Mutating a nanobody against a YbbR-like domain

The target is a bacterial YbbR-like domain-containing protein: MRVQTNDPDQPVTQIFVTANVLADIEVTPSLLRFGKDLSFAQVTVKSYVDAPVELREIRTDPHLKATVSAQAIPAHGEVVVSAELIKEKIPEFVKGHVGGLVEITTNLESMPTIHIPIWAQKP

The starting nanobody, numbered sequentially along its chain: DVQLVESGGGLVQAGGSLGLSCAASGTIYTLNIRGWYRQAPGKQREMVATSFKGEPPDYADSAKGRFTISRDNAKNTVYLQMNSLKPEDTAVYYCNYYDFRSFRYSGEYWGQGTQVTVSS

Predicted complex (target, then binder):
Amino acid sequence: MRVQTNDPDQPVTQIFVTANVLADIEVTPSLLRFGKDLSFAQVTVKSYVDAPVELREIRTDPHLKATVSAQAIPAHGEVVVSAELIKEKIPEFVKGHVGGLVEITTNLESMPTIHIPIWAQKP
Amino acid sequence: DVQLVESGGGLVQAGGSLGLSCAASGTIYTLNIRGWYRQAPGKQREMVATSFKGEPPDYADSAKGRFTISRDNAKNTVYLQMNSLKPEDTAVYYCNYYDFRSFRYSGEYWGQGTQVTVSS
Repeated sequence: MRVQTNDPDQPVTQIFVTANVLADIEVTPSLLRFGKDLSFAQVTVKSYVDAPVELREIRTDPHLKATVSAQAIPAHGEVVVSAELIKEKIPEFVKGHVGGLVEITTNLESMPTIHIPIWAQKP
Repeated sequence: DVQLVESGGGLVQAGGSLGLSCAASGTIYTLNIRGWYRQAPGKQREMVATSFKGEPPDYADSAKGRFTISRDNAKNTVYLQMNSLKPEDTAVYYCNYYDFRSFRYSGEYWGQGTQVTVSS
């Protein structure tokens, strides 16, 4: 993605860094929210980068299992990240919720790790 | 080193309104959930509302339509506006910040709680 790369008249690093943070990778919705059945959640990870973004290692908290729909995000494309709760590994819902994290490492220097939080409320 | 400073609790008549505020001191990672929970005597603590930047708020069924959660990221603050209060809303209200900076849950913070009492 080079949506807002350098204007010839504006080589300001600050503008580029701001655009890079907002433009390179977008996670939608921004977290994996589990519904009342506590079984399954998905997000879409979209890339605005002009080359494929490799998805290398998936790391999760022990109560999570996560998968990706492909091992690379196509240039200006997207992949789906899916997660399941491993119910026998869920800490007791002492305070009515369970949090956690999915991390995906990449070859992208601007975002070497994609962090995807998870959240589950127990009714 | 994160501390939560709560304010706004008190005594109010049924049908009245009350606003709660909770500010976090210290450094908070940009990926965080803020929320309000409550605990009535003899009951389990339950979620009232939660907020994650960029997503619609999540509300307990008992709060929908009456309570509004909001946040101010620049001030690291979360608010709960409670309208149309009922005696059943009487509880200690706790603010909660869940900070996703660290792998494996290590960023959870709770306030000391503030009493809300709704008289009939």

All structures and effects here come from a computational model, so they are plausible predictions that no experiment has checked.

The first design mutates the binder from P to I at position 56, Y to W at 98 and R to V at 104. P56 grazes the target's R33, Y98 lies against its G99 and W119, and R104 makes a backbone hydrogen bond to its D61. The combination is predicted to destabilize the complex. W98 keeps the tyrosine's partners, but I56 has no steady contact, V104 loses the hydrogen bond, and the binder's F100 leaves W119. Those losses may be the cost.

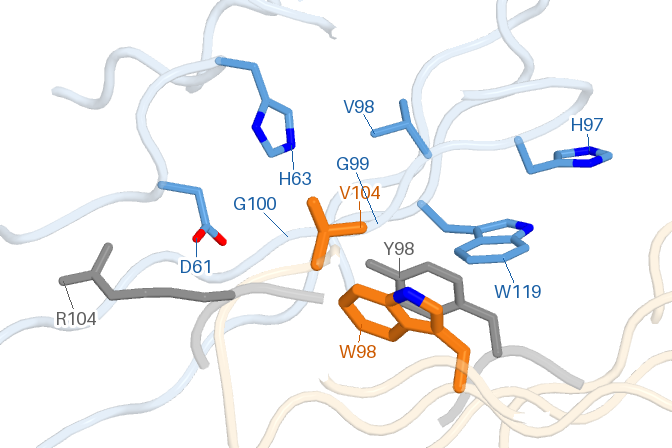
Y to W at 98 and R to V at 104 near target D61, G99 and W119, with old side chains gray, new ones orange and target residues blue. Only one of the repeated predictions is pictured each time, with dashes for its possible hydrogen bonds; the text goes by what most predictions agree on, which may be fewer bonds.

Again from the starting sequence come K to D at position 53, D to Y at 58 and F to Y at 100. K53 brushes the target's S30, D58 forms a salt bridge with its R33, and F100 rests on its P117 and W119. The model predicts a less stable complex. The binder shifts: D53 has no steady partner, Y58 reaches the target's W119 and Q121, and Y100 keeps only P117. The new contacts apparently fail to make up for the salt bridge and the lost hold of the binder's Y37 on target H97.

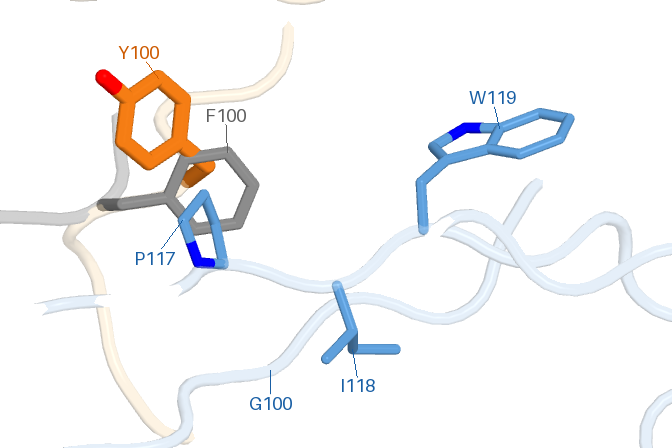
F to Y at 100 beside target P117 and W119.

Next are I to F at position 33, Y to N at 98 and F to T at 100, where all the original residues touch the target's W119. This is predicted to destabilize the complex severely, and the model cannot place the binder reliably. Removing aromatic rings from around that tryptophan is a plausible cause, though no single mutation can be blamed.

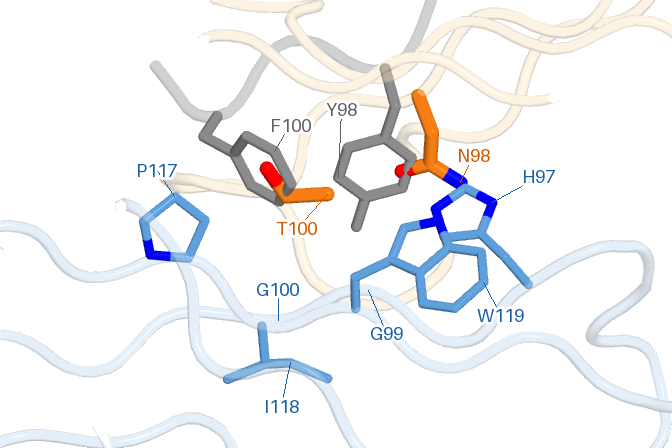
F to T at 100 and Y to N at 98 near target G99, P117 and W119.

N to S at position 96 shortens a residue that only skims the target's W119. Predicted stability is essentially unchanged, and the starting sequence remains the running best. S96 has no steady contact and the binder's Y37 lets go of target H97, suggesting that this contact is dispensable here.

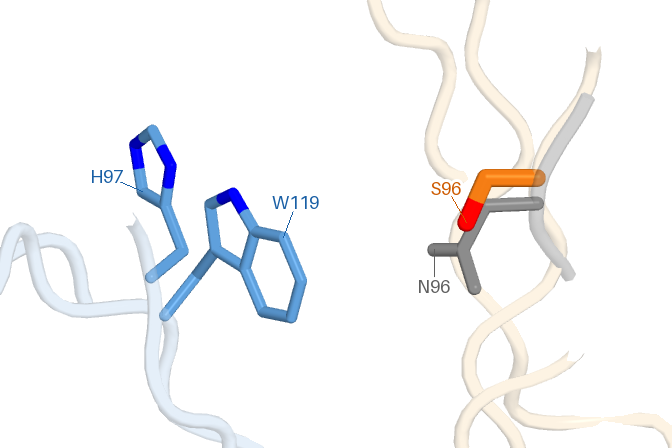
N to S at 96 near target H97 and W119.

Another design pairs F to R at position 52 with Y to F at 98. F52 sits against the target's S30, L31 and P117, and Y98 against its G99 and W119. Strong destabilization is predicted, with no trustworthy binding orientation. A charged arginine seems a poor match for that largely nonpolar patch, but losing the tyrosine hydroxyl could also matter.

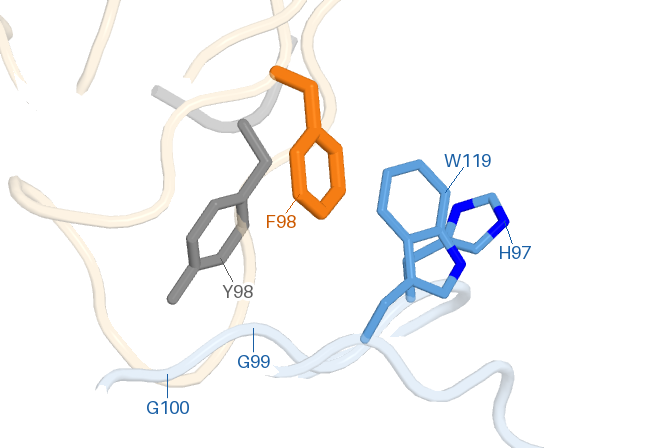
Y to F at 98 near target H97, G99 and W119.

Now come D to E at position 58 and S to H at 106. D58 pairs with the target's R33, while S106 has no regular partner. The pair is predicted to stabilize the complex and becomes the running best. E58 preserves the salt bridge, and H106 hydrogen-bonds to the target's D61 and packs against its G100 and L101. The binder's F100 trades target W119 for G99. Histidine probably helps by offering both a polar group and a flat ring where serine falls short.

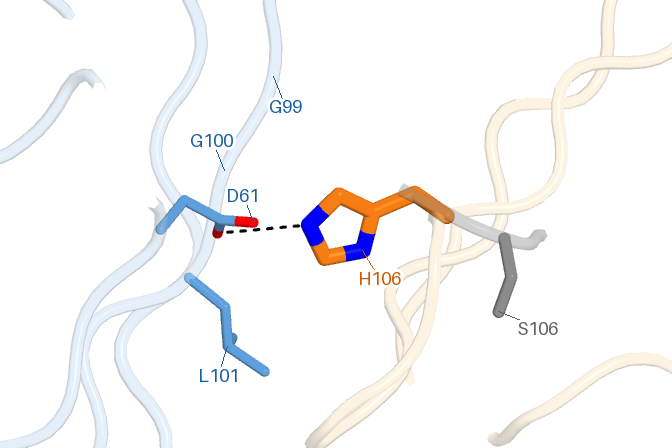
S to H at 106 beside target D61, G100 and L101.

On that background, E to L at position 58 replaces the acid paired with the target's R33. The complex is predicted to be far less stable. L58 settles on target W119 and the binder moves, pulling its F52 off target S30 and P117. The charge pair likely helps set the binder's orientation, which a hydrocarbon side chain cannot do in the same way.

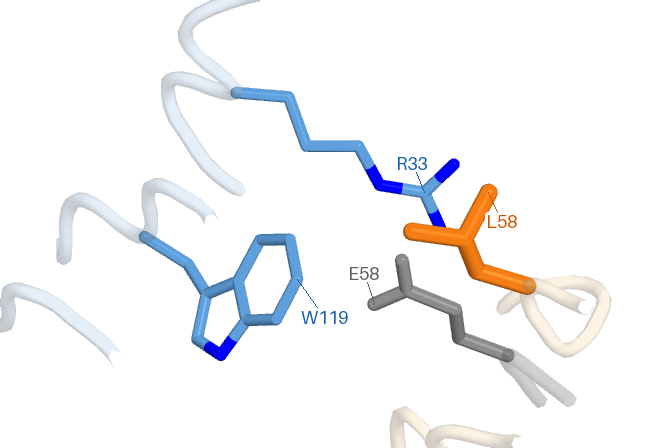
E to L at 58 with target R33 and W119.

The binder then takes L to F at position 31 and F to W at 52. Its L31 lightly touches the target's H115 and P117, and F52 covers the target's S30, L31 and P117. These mutations are predicted to destabilize the complex greatly, leaving its arrangement uncertain. There may be too little room for larger rings around P117.

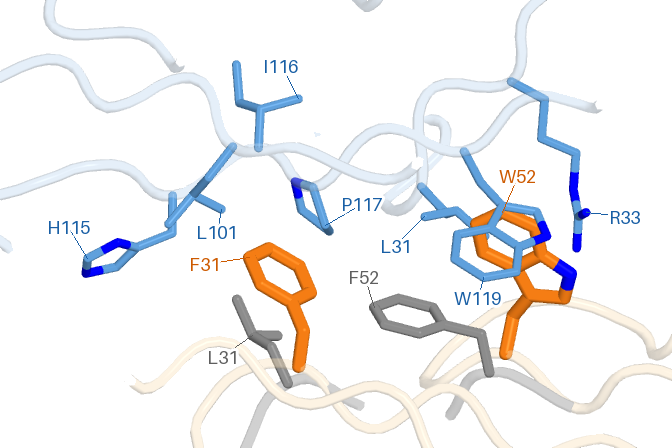
F to W at 52 and L to F at 31, overlaid on the earlier pose near target L31, H115 and P117.

E to D at position 108 trims a side chain that hydrogen-bonds to the target's H97. The prediction is a more stable complex, so this is the new running best. D108 keeps the bond, while the binder's Y98 gains contact with H97 and its F100 with target L101. The shorter acid may draw CDR3 closer to the target's strand.

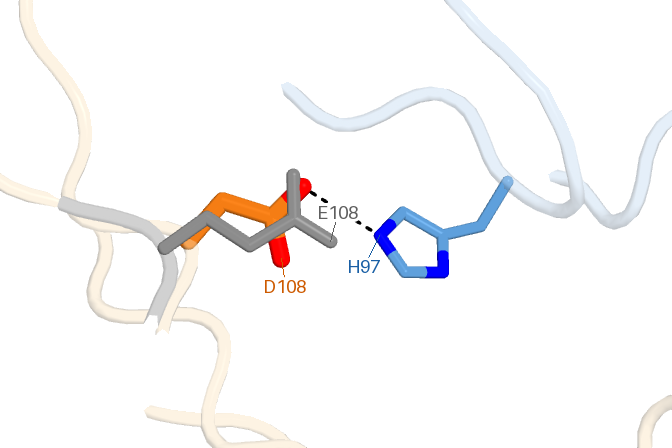
E to D at 108 beside target H97.

The next design has N to K at position 96, F to H at 100 and D to Y at 108. N96 grazes the target's H97, D108 hydrogen-bonds to it, and F100 spans the target's G99, G100, L101, P117 and W119. A large loss of stability is predicted, and no dependable pose emerges. The mutations put a more polar ring on a nonpolar surface and remove the acid next to H97, and either could be responsible.

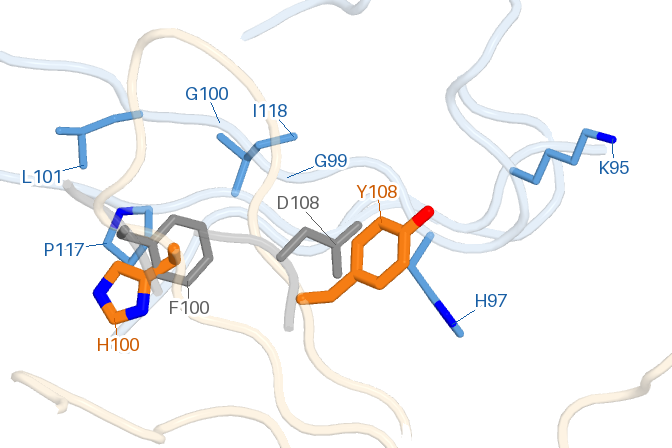
F to H at 100 and D to Y at 108 near target H97, L101 and P117.

K to N at position 53 comes with F to P at 103. K53 just reaches the target's S30, whereas F103 lies across its R59, T60, D61, L101 and E103. Together they are predicted to destabilize the complex sharply. N53 still brushes S30, but P103 has no steady contact, and the binder shifts, taking F52 off target P117. In this sequence, proline seems unable to replace the ring's broad contact.

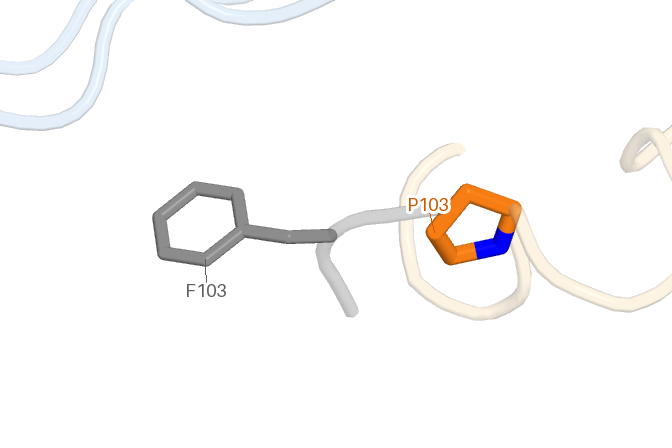
F to P at 103, with the old binder overlaid on the new pose and no target residue close enough to draw.

S to G at position 102 alters a residue with no consistent target contact. The modelled complex loses stability. G102 grazes the target's L101, and the binder's W110 and like-charged R45 approach target K95. The contacts give no clear explanation, though glycine may loosen the loop.

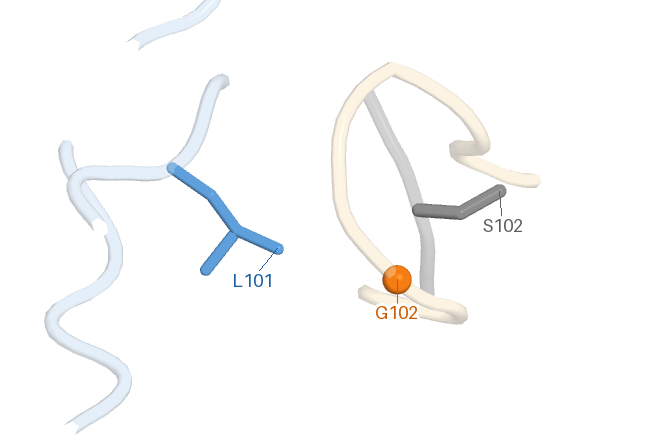
S to G at 102 near target L101.

R to G at position 104 strips the side chain from a residue that packs against the target's P62 and bonds to its D61 through the backbone. This is predicted to destabilize the complex. The backbone bond survives, so the lost packing or added flexibility is the likely cost.

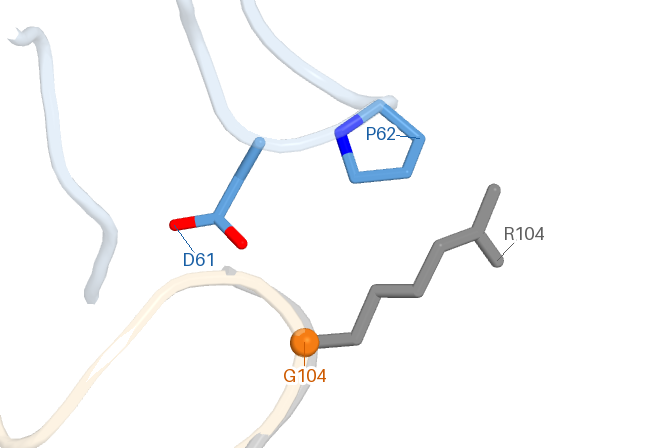
R to G at 104 beside target D61 and P62.

A further design combines R to M at position 34, F to P at 103 and R to G at 104. R34 has no steady target contact, F103 covers the target's patch around R59 and E103, and R104 meets its D61 and P62. The set is predicted to stabilize the complex and takes over as the running best. M34 also stays off the target, P103 now rests on target R59, T60 and E103, and G104 keeps the bond to D61. The binder's L31 packs against target H115, and its N96 hydrogen-bonds to H97.

Both loop mutations appeared in less favorable designs above, so context matters. Rigid proline followed by flexible glycine often suits a turn, which could explain the result, but M34 may also contribute.

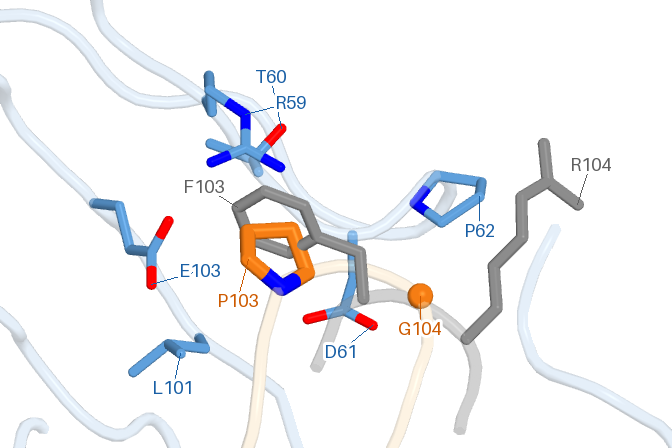
F to P at 103 and R to G at 104 against target R59, T60, D61 and E103.

H to S at position 106 restores the original residue in place of one that bonds to the target's D61 and packs against its G100. The model predicts heavy destabilization. S106 makes no steady contact, and the binder slides, with F52 leaving target S30 and P117. This single mutation supports the idea that the histidine anchors CDR3.

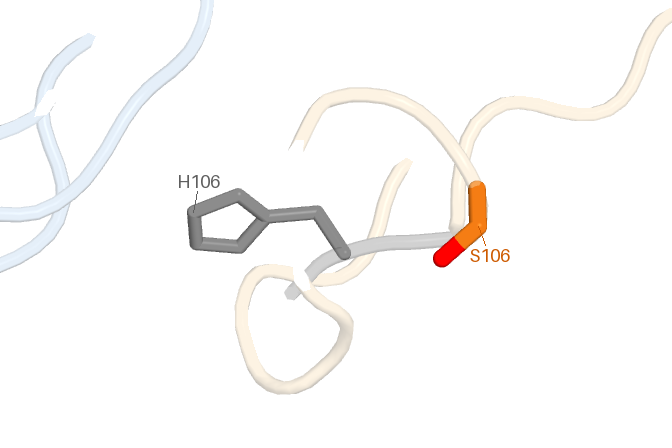
H to S at 106, with the old binder overlaid on the new pose and no target residue near enough to show.

E to D at position 58 is also a reversion. By now, E58 only skims the target's R33, W119 and Q121. The mutation is predicted to leave stability about the same, and the running best keeps E58. D58 regains the salt bridge to R33 without a clear benefit, so either acid appears acceptable.

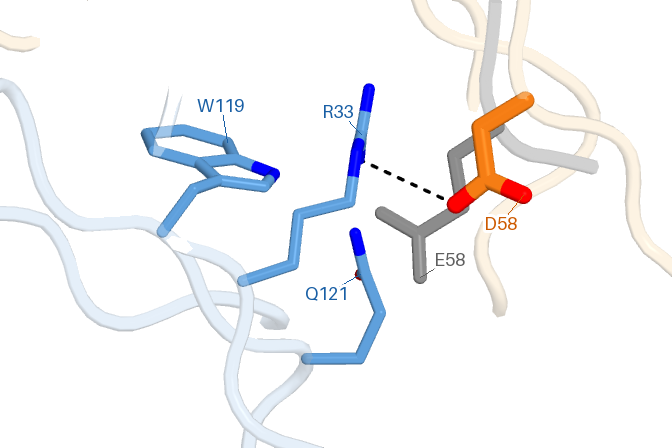
E to D at 58 near target R33, W119 and Q121.

P to W at position 56 is paired with F to L at 100. P56 makes a backbone hydrogen bond to the target's R33, and F100 contacts its G100, P117 and W119. A much less stable complex is predicted. W56 packs against target P29, L31 and R33 and bonds to S30, but the binder's E55 loses its hold on P29 and the S30 backbone, and L100 misses W119. The tryptophan may displace a useful neighbor while leucine covers less surface.

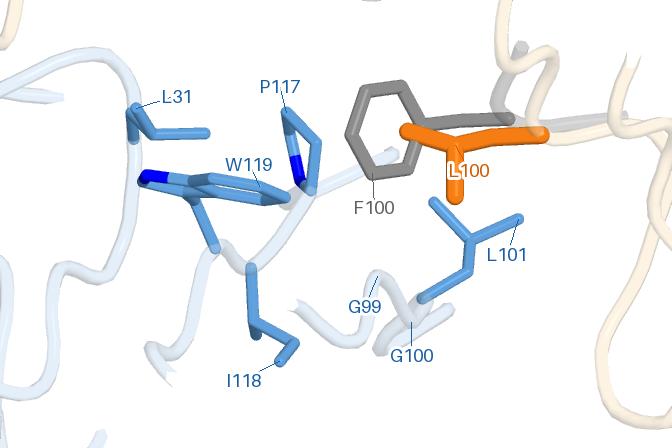
F to L at 100 near target G100, P117 and W119.

Then come I to N at position 33, Y to I at 98 and S to D at 102. I33 touches the target's W119, Y98 packs against its H97, G99 and W119 and bonds to the G99 backbone, and S102 grazes its L101 and E103. This design is predicted to destabilize the complex substantially. N33 still meets W119, but I98 has no steady contact and D102 puts a negative charge near target E103. Lost aromatic packing and charge repulsion probably both count.

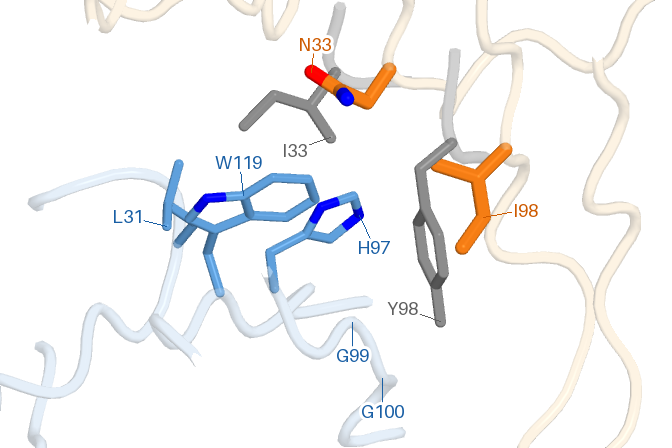
Y to I at 98 and I to N at 33 near target H97, G99 and W119.

The best design overall carries M34, E58, P103, G104, H106 and D108. It has a confidently modelled interface and is predicted to form a far more stable complex than the starting nanobody.

Its sequence is: DVQLVESGGGLVQAGGSLGLSCAASGTIYTLNIMGWYRQAPGKQREMVATSFKGEPPEYADSAKGRFTISRDNAKNTVYLQMNSLKPEDTAVYYCNYYDFRSPGYHGDYWGQGTQVTVSS

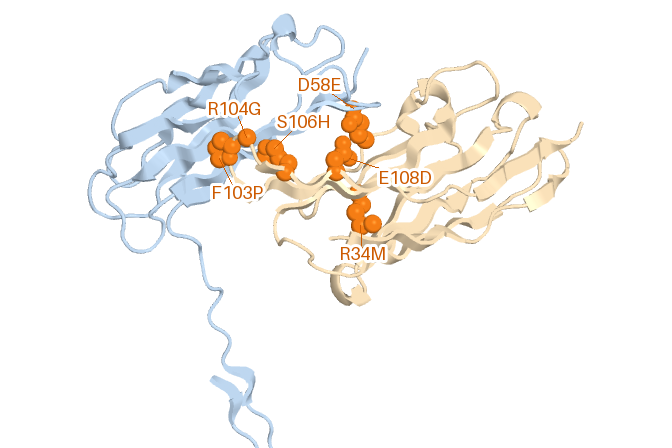
The whole final complex, with the target pale blue, the binder pale orange and side chains that differ from the start as orange spheres.

The predictions favor a binder that covers the target's P117, W119 and G99–G100 stretch with nonpolar and aromatic side chains: I33, F52, Y98 and F100. Every design replacing one of these fares worse, although always with other mutations present. Around that core, they favor histidine at binder position 106 for the target's D61, aspartate at 108 for its H97, and either acid at 58 near its R33. The binder's E55 and P56 hold the target's S30 and R33 in the final model.

In CDR3, P103 and G104 are favored as a set with M34. The predictions argue against glycine at 102, glycine at 104 on its own, serine at 106 and leucine at 58. More tentatively, they discourage extra bulk at binder positions 31, 52 and 56, and a negative charge beside the target's E103.